Covering a protein surface means taking water away from it. On a site that mixes aliphatic and aromatic side chains with acids and lysines, a binder has to bury the greasy parts without leaving the polar ones unpartnered. That was the problem posed by this PqqD family protein from a Xanthomonadales bacterium, and the binder was a nanobody. All structures and effects on binding described here came from computation, and none was measured.

Target sequence: MYQINPKVLKTPVEDGKILLLEPKTGMYYELDETSCHIFQLLSQGETSESIVQKLVENYDVSNHQAEEDYQLFLQQLIEKNIVFEG

Starting nanobody: QVQLVESGGGLVQAGGSLRLSCAASGRTSDIQLMGWFRQAQGKEREFVATIILRNGNTYYTNSVKGRFTISRDDATNTVYLQMNSLKPEDTAIYYCAAPNIVVLRLGGEGKSHDYWGQGTQVTVSS

Folding the sequences together gives this model.
């Protein structure tokens, strides 16, 4: 399962977004409202399957599109050292 | 291209204050936020404070909350770090930075560009 890197600083910003700072690289990342929801679900231990189903239920997106978008987003979180597979 | 020039560092006794300045010049329309980082000898660089230029929101690392204030002068593209109640553990090289925010969203990411100053030494004696 995936875990949030505890060294990443998280700061809420307006409109339901979160600003993340990876302190090793000094890189700033912004999660929009939808991505914040996915990030929160990951931090709570939700499975990828459950997260994709919630995307389909709450947004205007097909299952195939939700899976593809989620996997790209997840891959970015891993590559940016924000999330790791435990 | 953007240039960042820090000033205001120096030697100060514990409990004292310093004000750091960071002047941005060049194509400043590319800057979305400005911030301060610091690096103590033998340690990794750490985040200190940031200000989002579009809306003025500020964020601080926990160890400086209540003691440090980041601010900006919109007219001059200059950002300040007011450092009060300084402690020996605040001793570090302080870097001004103008990183772009990389938007991470479903389906991928946007571009990023970073600008950094050369640093200014702050030394807090006990």
């Amino acid at each position: 399962m995936y875990q949030i890197n505890p060294k990443v600083l998280k700061t809420p910003v307006e409109d339901g977004k979160i600003l993340l700072l990876e302190p090793k690289t000094g890189m700033y990342y912004e999660l929009d409202e939808t991505s914040c929801h996915i990030f929160q679900l990951l931090s709570q231990g939700e499975t990828s399957e459950s997260i994709v189903q919630k995307l389909v239920e709450n947004y205007d997106v097909s299952n195939h599109q939700a899976e593809e978008d989620y996997q790209l987003f997840l891959q970015q979180l891993i590559e940016k050292n924000i999330v790791f597979e435990g | 291209q953007v240039q960042l020039v820090e000033s205001g560092g120096g030697l100060v006794q514990a409990g004292g204050s310093l004000r750091l300045s960071c002047a941005a010049s060049g194509r400043t329309s590319d800057i979305q936020l400005m911030g301060w980082f610091r690096q103590a000898q033998g340690k990794e660089r750490e985040f200190v404070a940031t200000i989002i230029l579009r809306n003025g929101n500020t964020y601080y690392t926990n160890s400086v909350k209540g003691r440090f204030t980041i601010s900006r002068d919109d007219a001059t593209n200059t950002v300040y770090l007011q450092m009060n109640s300084l402690k020996p553990e605040d001793t570090a090289i302080y870097y001004c930075a103008a990183p772009n925010i990389v938007v991470l969203r479903l389906g991928g990411e946007g571009k990023s560009h970073d600008y950094w100053g050369q640093g200014t030494q702050v030394t807090v004696s006990s």

Residues are numbered sequentially along each chain, with no antibody numbering scheme. Each design was built on, and compared with, the best one so far, its parent. The starting nanobody could not be placed on the target with confidence.

With p.Leu104Gly, in CDR3, predicted affinity was lower. Neither parent nor variant had a reliable pose, so no contact could explain the cost of removing this side chain. Leucine stayed.

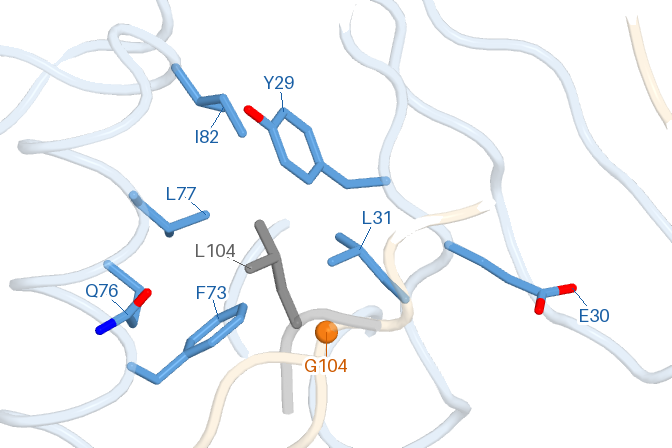
The binder's p.Leu104Gly near target Tyr29, Leu31 and Phe73, with the old side chain gray, the new one orange and target residues blue. Dashes in these pictures mark polar contacts in a single prediction; a bond that most other predictions lack is treated as absent in the text.

The design p.Tyr59Asn + p.Ile101Leu + p.Asp114His also came out behind in the prediction. It changed CDR2 at position 59 and CDR3 at the other two, but the binding mode remained undefined and the effects could not be separated. All three were dropped.

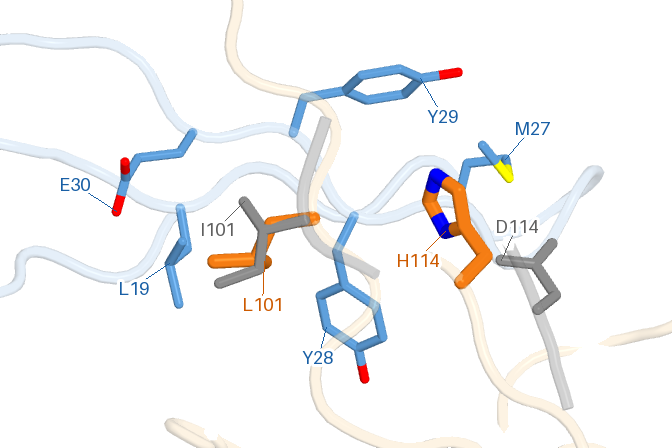
The binder's p.Ile101Leu and p.Asp114His, with target Leu19 and Met27 through Glu30.

Combining p.Leu33Val + p.Ile52Phe + p.Pro99Tyr made the modelled interaction far stronger. A definite pose appeared, with the binder's Val33 in CDR1 and Tyr99 in CDR3 both lying against target Tyr28. Tyr99 also hydrogen-bonded to the backbone of target Gly26, while Phe52 in CDR2 found no consistent partner. Replacing proline supplies a backbone NH and frees the loop as well as adding a ring, so it may have helped in several ways, though no substitution was tested alone. This became the parent.

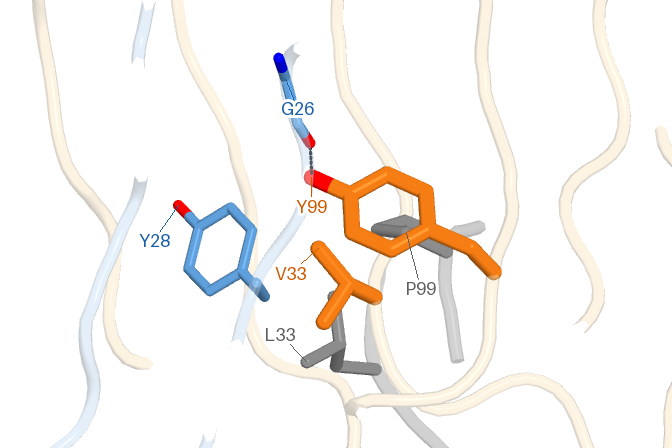
The binder's p.Pro99Tyr and p.Leu33Val beside target Gly26 and Tyr28.

The CDR3 design p.Tyr99Met + p.Ile101Val was predicted to bind much more weakly, and the pose became unreliable. In the parent, binder Ile101 had rested against target Leu19 and the strand from Tyr28 to Glu30. Valine offered less surface to that patch, and methionine had no hydroxyl for target Gly26. Either loss could have mattered, and both original residues were retained.

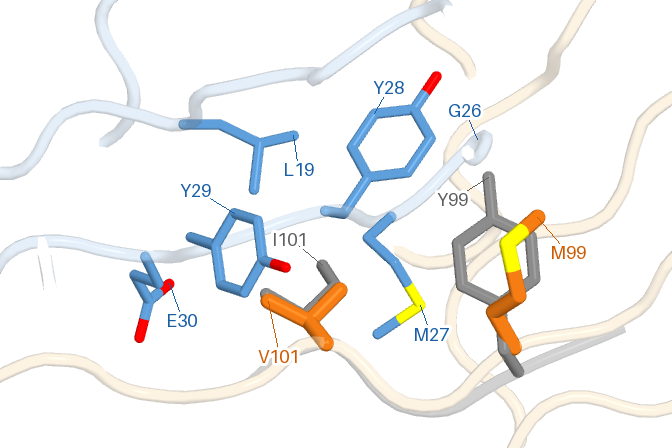
The binder's p.Ile101Val and p.Tyr99Met, with target Leu19 and Gly26 through Glu30.

For p.Asp114Leu alone, the predicted effect was positive. The CDR3 aspartate had made no lasting contact, and leucine only grazed target Met27. Elsewhere, binder Phe52 settled against target Tyr28 and binder Leu106 reached target Ile38. Such a light touch hardly explained the gain by itself; a nonpolar residue here may have let the loops seat better. Leu114 was carried forward.

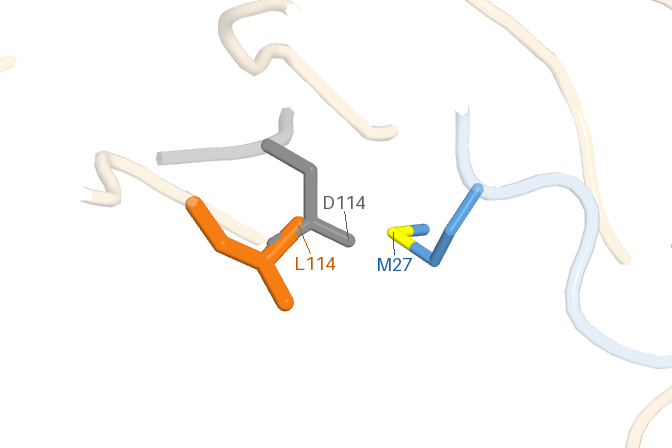
The binder's p.Asp114Leu next to target Met27.

Predicted affinity fell steeply with p.Thr50Trp + p.Leu104Ser, which left no trustworthy pose. The binder's Thr50, in CDR2, had both touched and hydrogen-bonded to target Tyr28. Its Leu104 had lain against target Tyr29, Leu31 and Lys80, with its main chain bonded to Glu30 and Ser35. Tryptophan may have crowded the first site, and serine probably left the second underfilled. The parent stood.

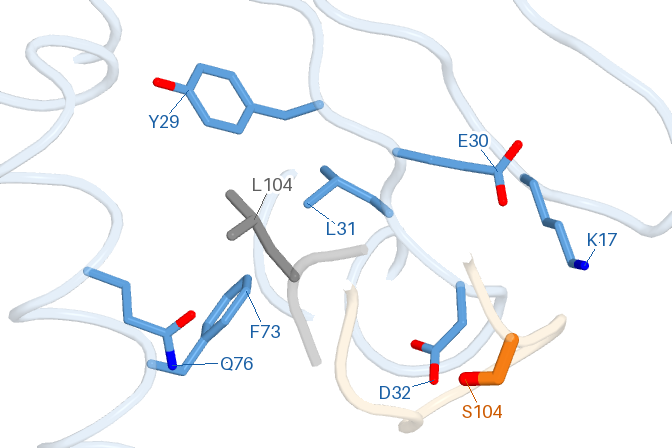
The binder's p.Leu104Ser, overlaid on the parent's pose, among target Tyr29, Glu30, Leu31 and Phe73.

The pair p.Ile101Asn + p.Gly107Met likewise came out far behind in the prediction and could not be docked with confidence. Asparagine brought a polar amide to the largely hydrophobic patch around target Leu19 and Tyr28. The binder's Gly107, in CDR3, had made a backbone hydrogen bond with target Asp69, and a side chain there might have clashed or restricted the loop. Neither substitution was kept.

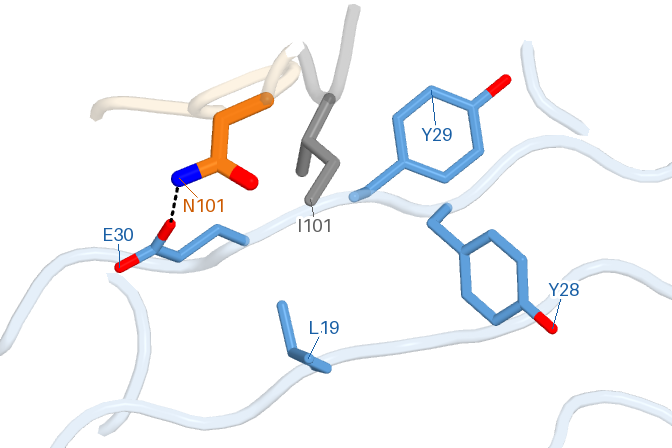
The binder's p.Ile101Asn facing target Leu19, Tyr28, Tyr29 and Glu30.

With p.Tyr59Trp + p.Ile101Leu + p.Glu109Ser, the modelled interaction got weaker. Binder Tyr59 had leaned on target Leu21; tryptophan spread further, over Leu9, Lys10, Thr11, Leu20 and Tyr28, and hydrogen-bonded to Thr11. Binder Leu101 kept isoleucine's neighbors, while Ser109 in CDR3 traded a salt bridge with target Lys80 for a hydrogen bond to Gln76. However, binder Phe52 lost its contact with target Tyr28, and Val102 its backbone bond to the same residue. The wider footprint may have come at the expense of strand pairing, and the design was set aside.

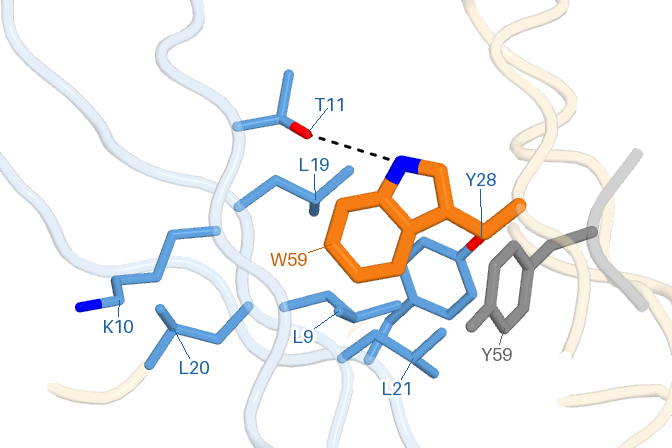
The binder's p.Tyr59Trp against target Leu9, Thr11, Leu21 and Tyr28.

The predicted effect of p.Tyr59Thr + p.Val103Ser + p.Gly108Ser was negative. Binder Thr59 still reached target Leu21 and added a hydrogen bond to Tyr28. In CDR3, Ser103 only skimmed target Glu30, as valine had, and the backbone of Ser108 bonded to target Gln76. Against that, the binder's Gly107 and Glu109 lost their links to target Asp69 and Lys80, and its Arg105 came close to the like charge of target Lys17. The new bonds apparently did not make up for these changes, and the parent remained.

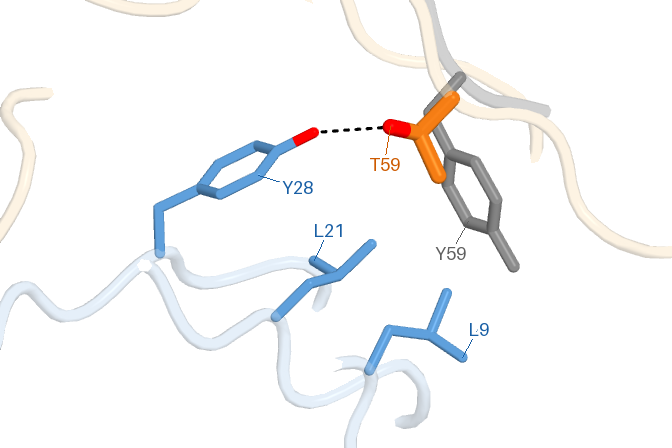
The binder's p.Tyr59Thr with target Leu9, Leu21 and Tyr28.

On its own, p.Tyr59Ser gave a much lower predicted affinity. Serine hydrogen-bonded to target Tyr28 but gave up the contact with Leu21. Because nothing else was changed, this was good evidence that covering the leucine was worth more than the new polar bond. Tyrosine was kept.

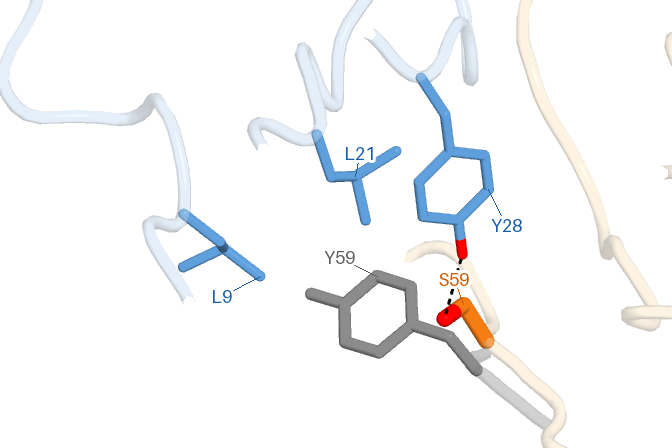
The binder's p.Tyr59Ser near target Leu9, Leu21 and Tyr28.

The design p.Val33Trp + p.Tyr99Ile + p.Gly108Tyr was predicted to bind far more weakly. Binder Trp33 added target Leu19 to its Tyr28 contact, and the backbone of Tyr108 bonded to target Gln76. Ile99 kept hold of target Met27 but lost Gly26 and Tyr28. The binder's Ile101 and Val102 also came away from target Tyr28, and framework Phe37 from target Thr25. Added bulk and the missing tyrosine could both have loosened the center of the interface. Nothing was carried forward.

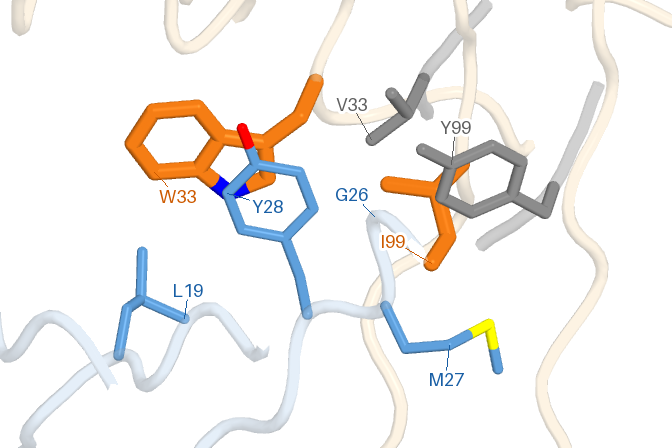
The binder's p.Tyr99Ile and p.Val33Trp around target Leu19, Gly26, Met27 and Tyr28.

Predicted affinity was higher with p.Phe52Arg + p.Val102Ile. Binder Arg52 lay against target Leu19 and Tyr28 just as phenylalanine had, presumably using its long aliphatic stem and flat guanidinium group. Ile102 preserved the backbone pairing with target Tyr28 and Glu30 and the side-chain contact with Tyr29; like valine, it is beta-branched and suits a strand. Binder Phe47 and Tyr59 gained target Thr25 and Pro23, respectively, while Phe37 left Gly26 and Tyr99 left Tyr28. These shifts did not reveal which substitution helped, and both passed into the new parent.

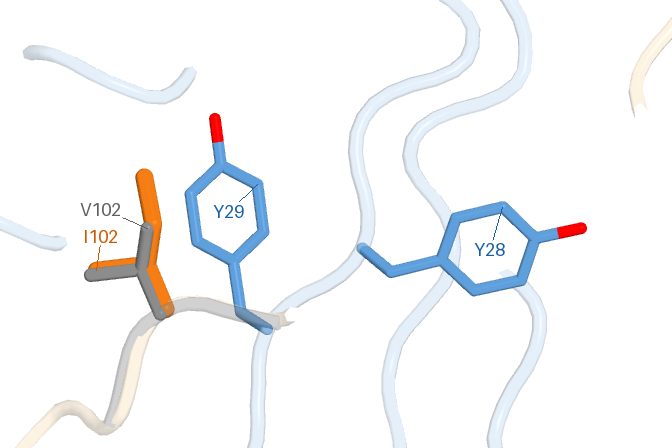
The binder's p.Val102Ile alongside target Tyr28 and Tyr29.

The substitution p.Arg105Asn left predicted affinity essentially unchanged. The CDR3 arginine had merely brushed target Asp32, Ser35 and Phe73, whereas asparagine sat against Asp32 and hydrogen-bonded to its backbone. Meanwhile, the backbone bonds from binder Leu104 to target Ser35 and from binder Gly107 to target Asp69 disappeared. Gains and losses seemed to cancel, so Arg105 stayed.

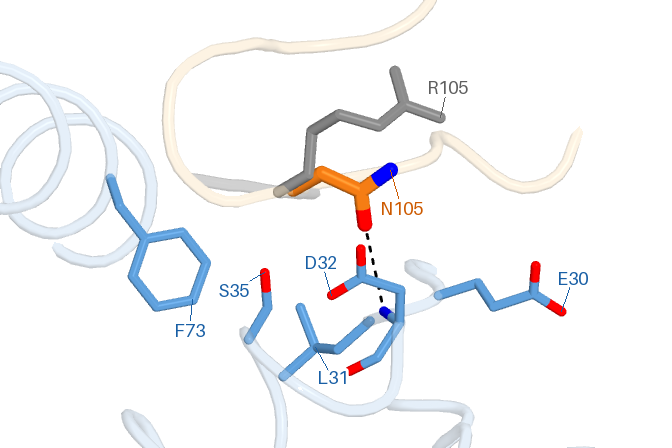
The binder's p.Arg105Asn with target Asp32, Ser35 and Phe73.

With p.Val33Ala + p.Tyr59Met, the modelled interaction weakened sharply and the pose became uncertain. Binder Val33 had touched target Tyr28, and Tyr59 had covered target Leu9, Leu21 and Pro23. Both replacements were nonpolar, but alanine was shorter and methionine lacked the rigid ring, suggesting that hydrophobicity without the matching shape was insufficient. Both were discarded.

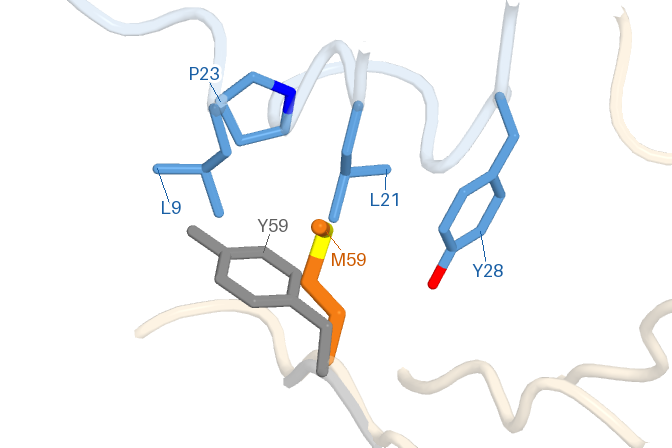
The binder's p.Tyr59Met, superimposed on the parent's pose, near target Leu9, Leu21, Pro23 and Tyr28.

The design p.Arg54Gln + p.Arg105Gln + p.Glu109Arg came out about level in the prediction. In CDR2, Gln54 gave up a faint contact with target Glu14, and binder Gln105 remained peripheral. The charge reversal at binder position 109 exchanged a salt bridge with target Lys80 for one with Glu79 and added contact with Leu72. Binder Leu104 shifted from target Lys80 to Gln76, and the backbones of Gly108 and Gly110 also bonded to Gln76, while Gly107 let go of target Asp69. The helix evidently offered alternative polar partners, but the parent was not displaced.

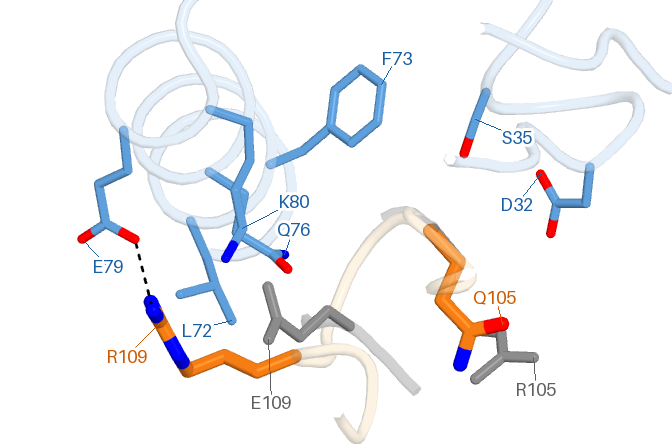
The binder's p.Glu109Arg and p.Arg105Gln, with target Asp32, Leu72, Gln76, Glu79 and Lys80.

For p.Tyr99Gln, the predicted effect was strongly negative. Glutamine still touched target Met27, but the hydrogen bond to the Gly26 backbone was gone, and binder Phe37 lost its own contact with Met27. This single substitution showed that the tyrosine mattered, probably because its ring positioned the hydroxyl in a way that glutamine, methionine and isoleucine could not reproduce. Tyr99 was retained.

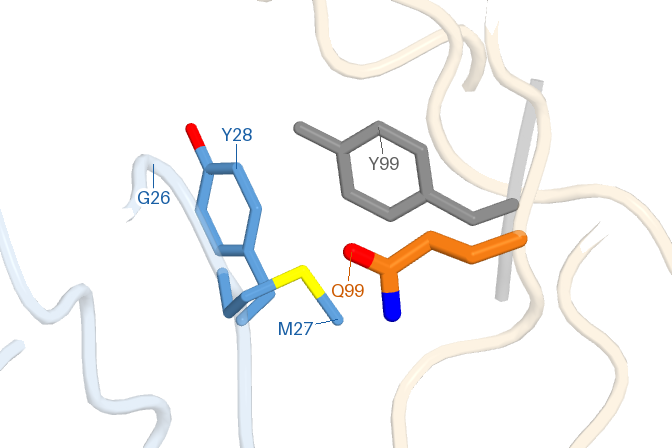
The binder's p.Tyr99Gln beside target Gly26, Met27 and Tyr28.

The pair p.Thr50Ala + p.Asn100Val was predicted to bind much more weakly, with no dependable pose. Alanine removed the hydroxyl that binder Thr50 had presented to target Tyr28. Asn100, in CDR3, had only glanced off that tyrosine, though it may have helped shape the loop. Both designs that replaced Thr50 had lost their pose, but each carried another substitution, so the case for threonine remained circumstantial. The parent was kept.

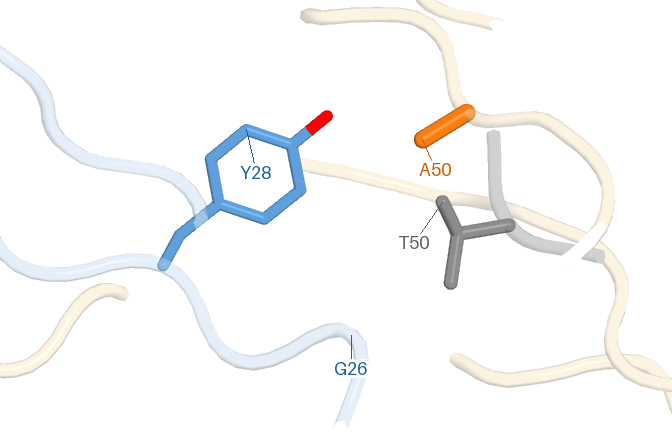
The binder's p.Thr50Ala with target Gly26 and Tyr28.

With p.Val33Gly + p.Arg52Met + p.Glu109Tyr, predicted affinity was far lower and the binder could no longer be placed reliably. Glycine removed the side chain that had met target Tyr28, methionine altered the cover over Leu19 and Tyr28, and tyrosine could not form the salt bridge with target Lys80. The damage could not be assigned to any one of them, and none was adopted.

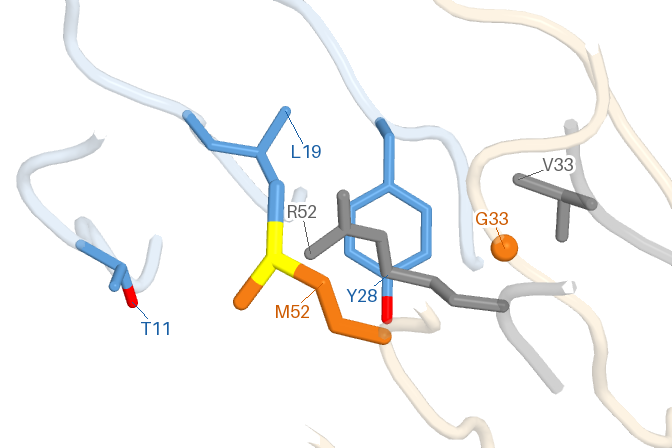
The binder's p.Arg52Met and p.Val33Gly near target Thr11, Leu19 and Tyr28.

The best design overall was therefore p.Leu33Val + p.Ile52Arg + p.Pro99Tyr + p.Val102Ile + p.Asp114Leu relative to the start. It had a confidently modelled interface and was predicted to bind far more tightly than the starting nanobody.

Final nanobody: QVQLVESGGGLVQAGGSLRLSCAASGRTSDIQVMGWFRQAQGKEREFVATIRLRNGNTYYTNSVKGRFTISRDDATNTVYLQMNSLKPEDTAIYYCAAYNIIVLRLGGEGKSHLYWGQGTQVTVSS

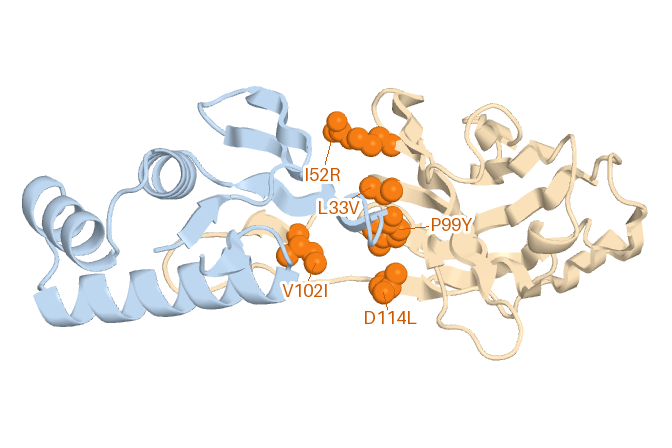
The whole final complex, with the target pale blue, the binder pale orange and side chains that differ from the start as orange spheres.

Taken together, the predictions favored a binder that paired with the target's Tyr28 to Glu30 strand and enclosed Tyr28 with well-fitted side chains. That meant a beta-branched residue at binder position 102 for the pairing, with Val33, Thr50, Arg52 and Ile101 around the tyrosine. The firmest side-chain evidence was for tyrosine at position 99, reaching the target's Gly26 backbone, and tyrosine at position 59, covering the Leu21 patch. Leucine was preferred to aspartate at position 114.

Toward the target's helices, the favored design placed Leu104 against Tyr29, Leu31 and Lys80, and Leu106 against Thr34, Ile38, Asp69 and Phe73, followed by glycine at 107. Leu106 was never varied, nor were framework Phe37 and Phe47, which covered target Thr25 to Met27. Binder positions 54, 105 and 109 tolerated some polar exchanges without predicted gain.

What the predictions disfavored was trading either key tyrosine for a smaller polar residue. On the less direct evidence of combined substitutions, they also argued against shrinking or greatly enlarging positions 33 and 50, putting small or polar residues at 101 and 104, and gaining peripheral contacts at the cost of the strand pairing.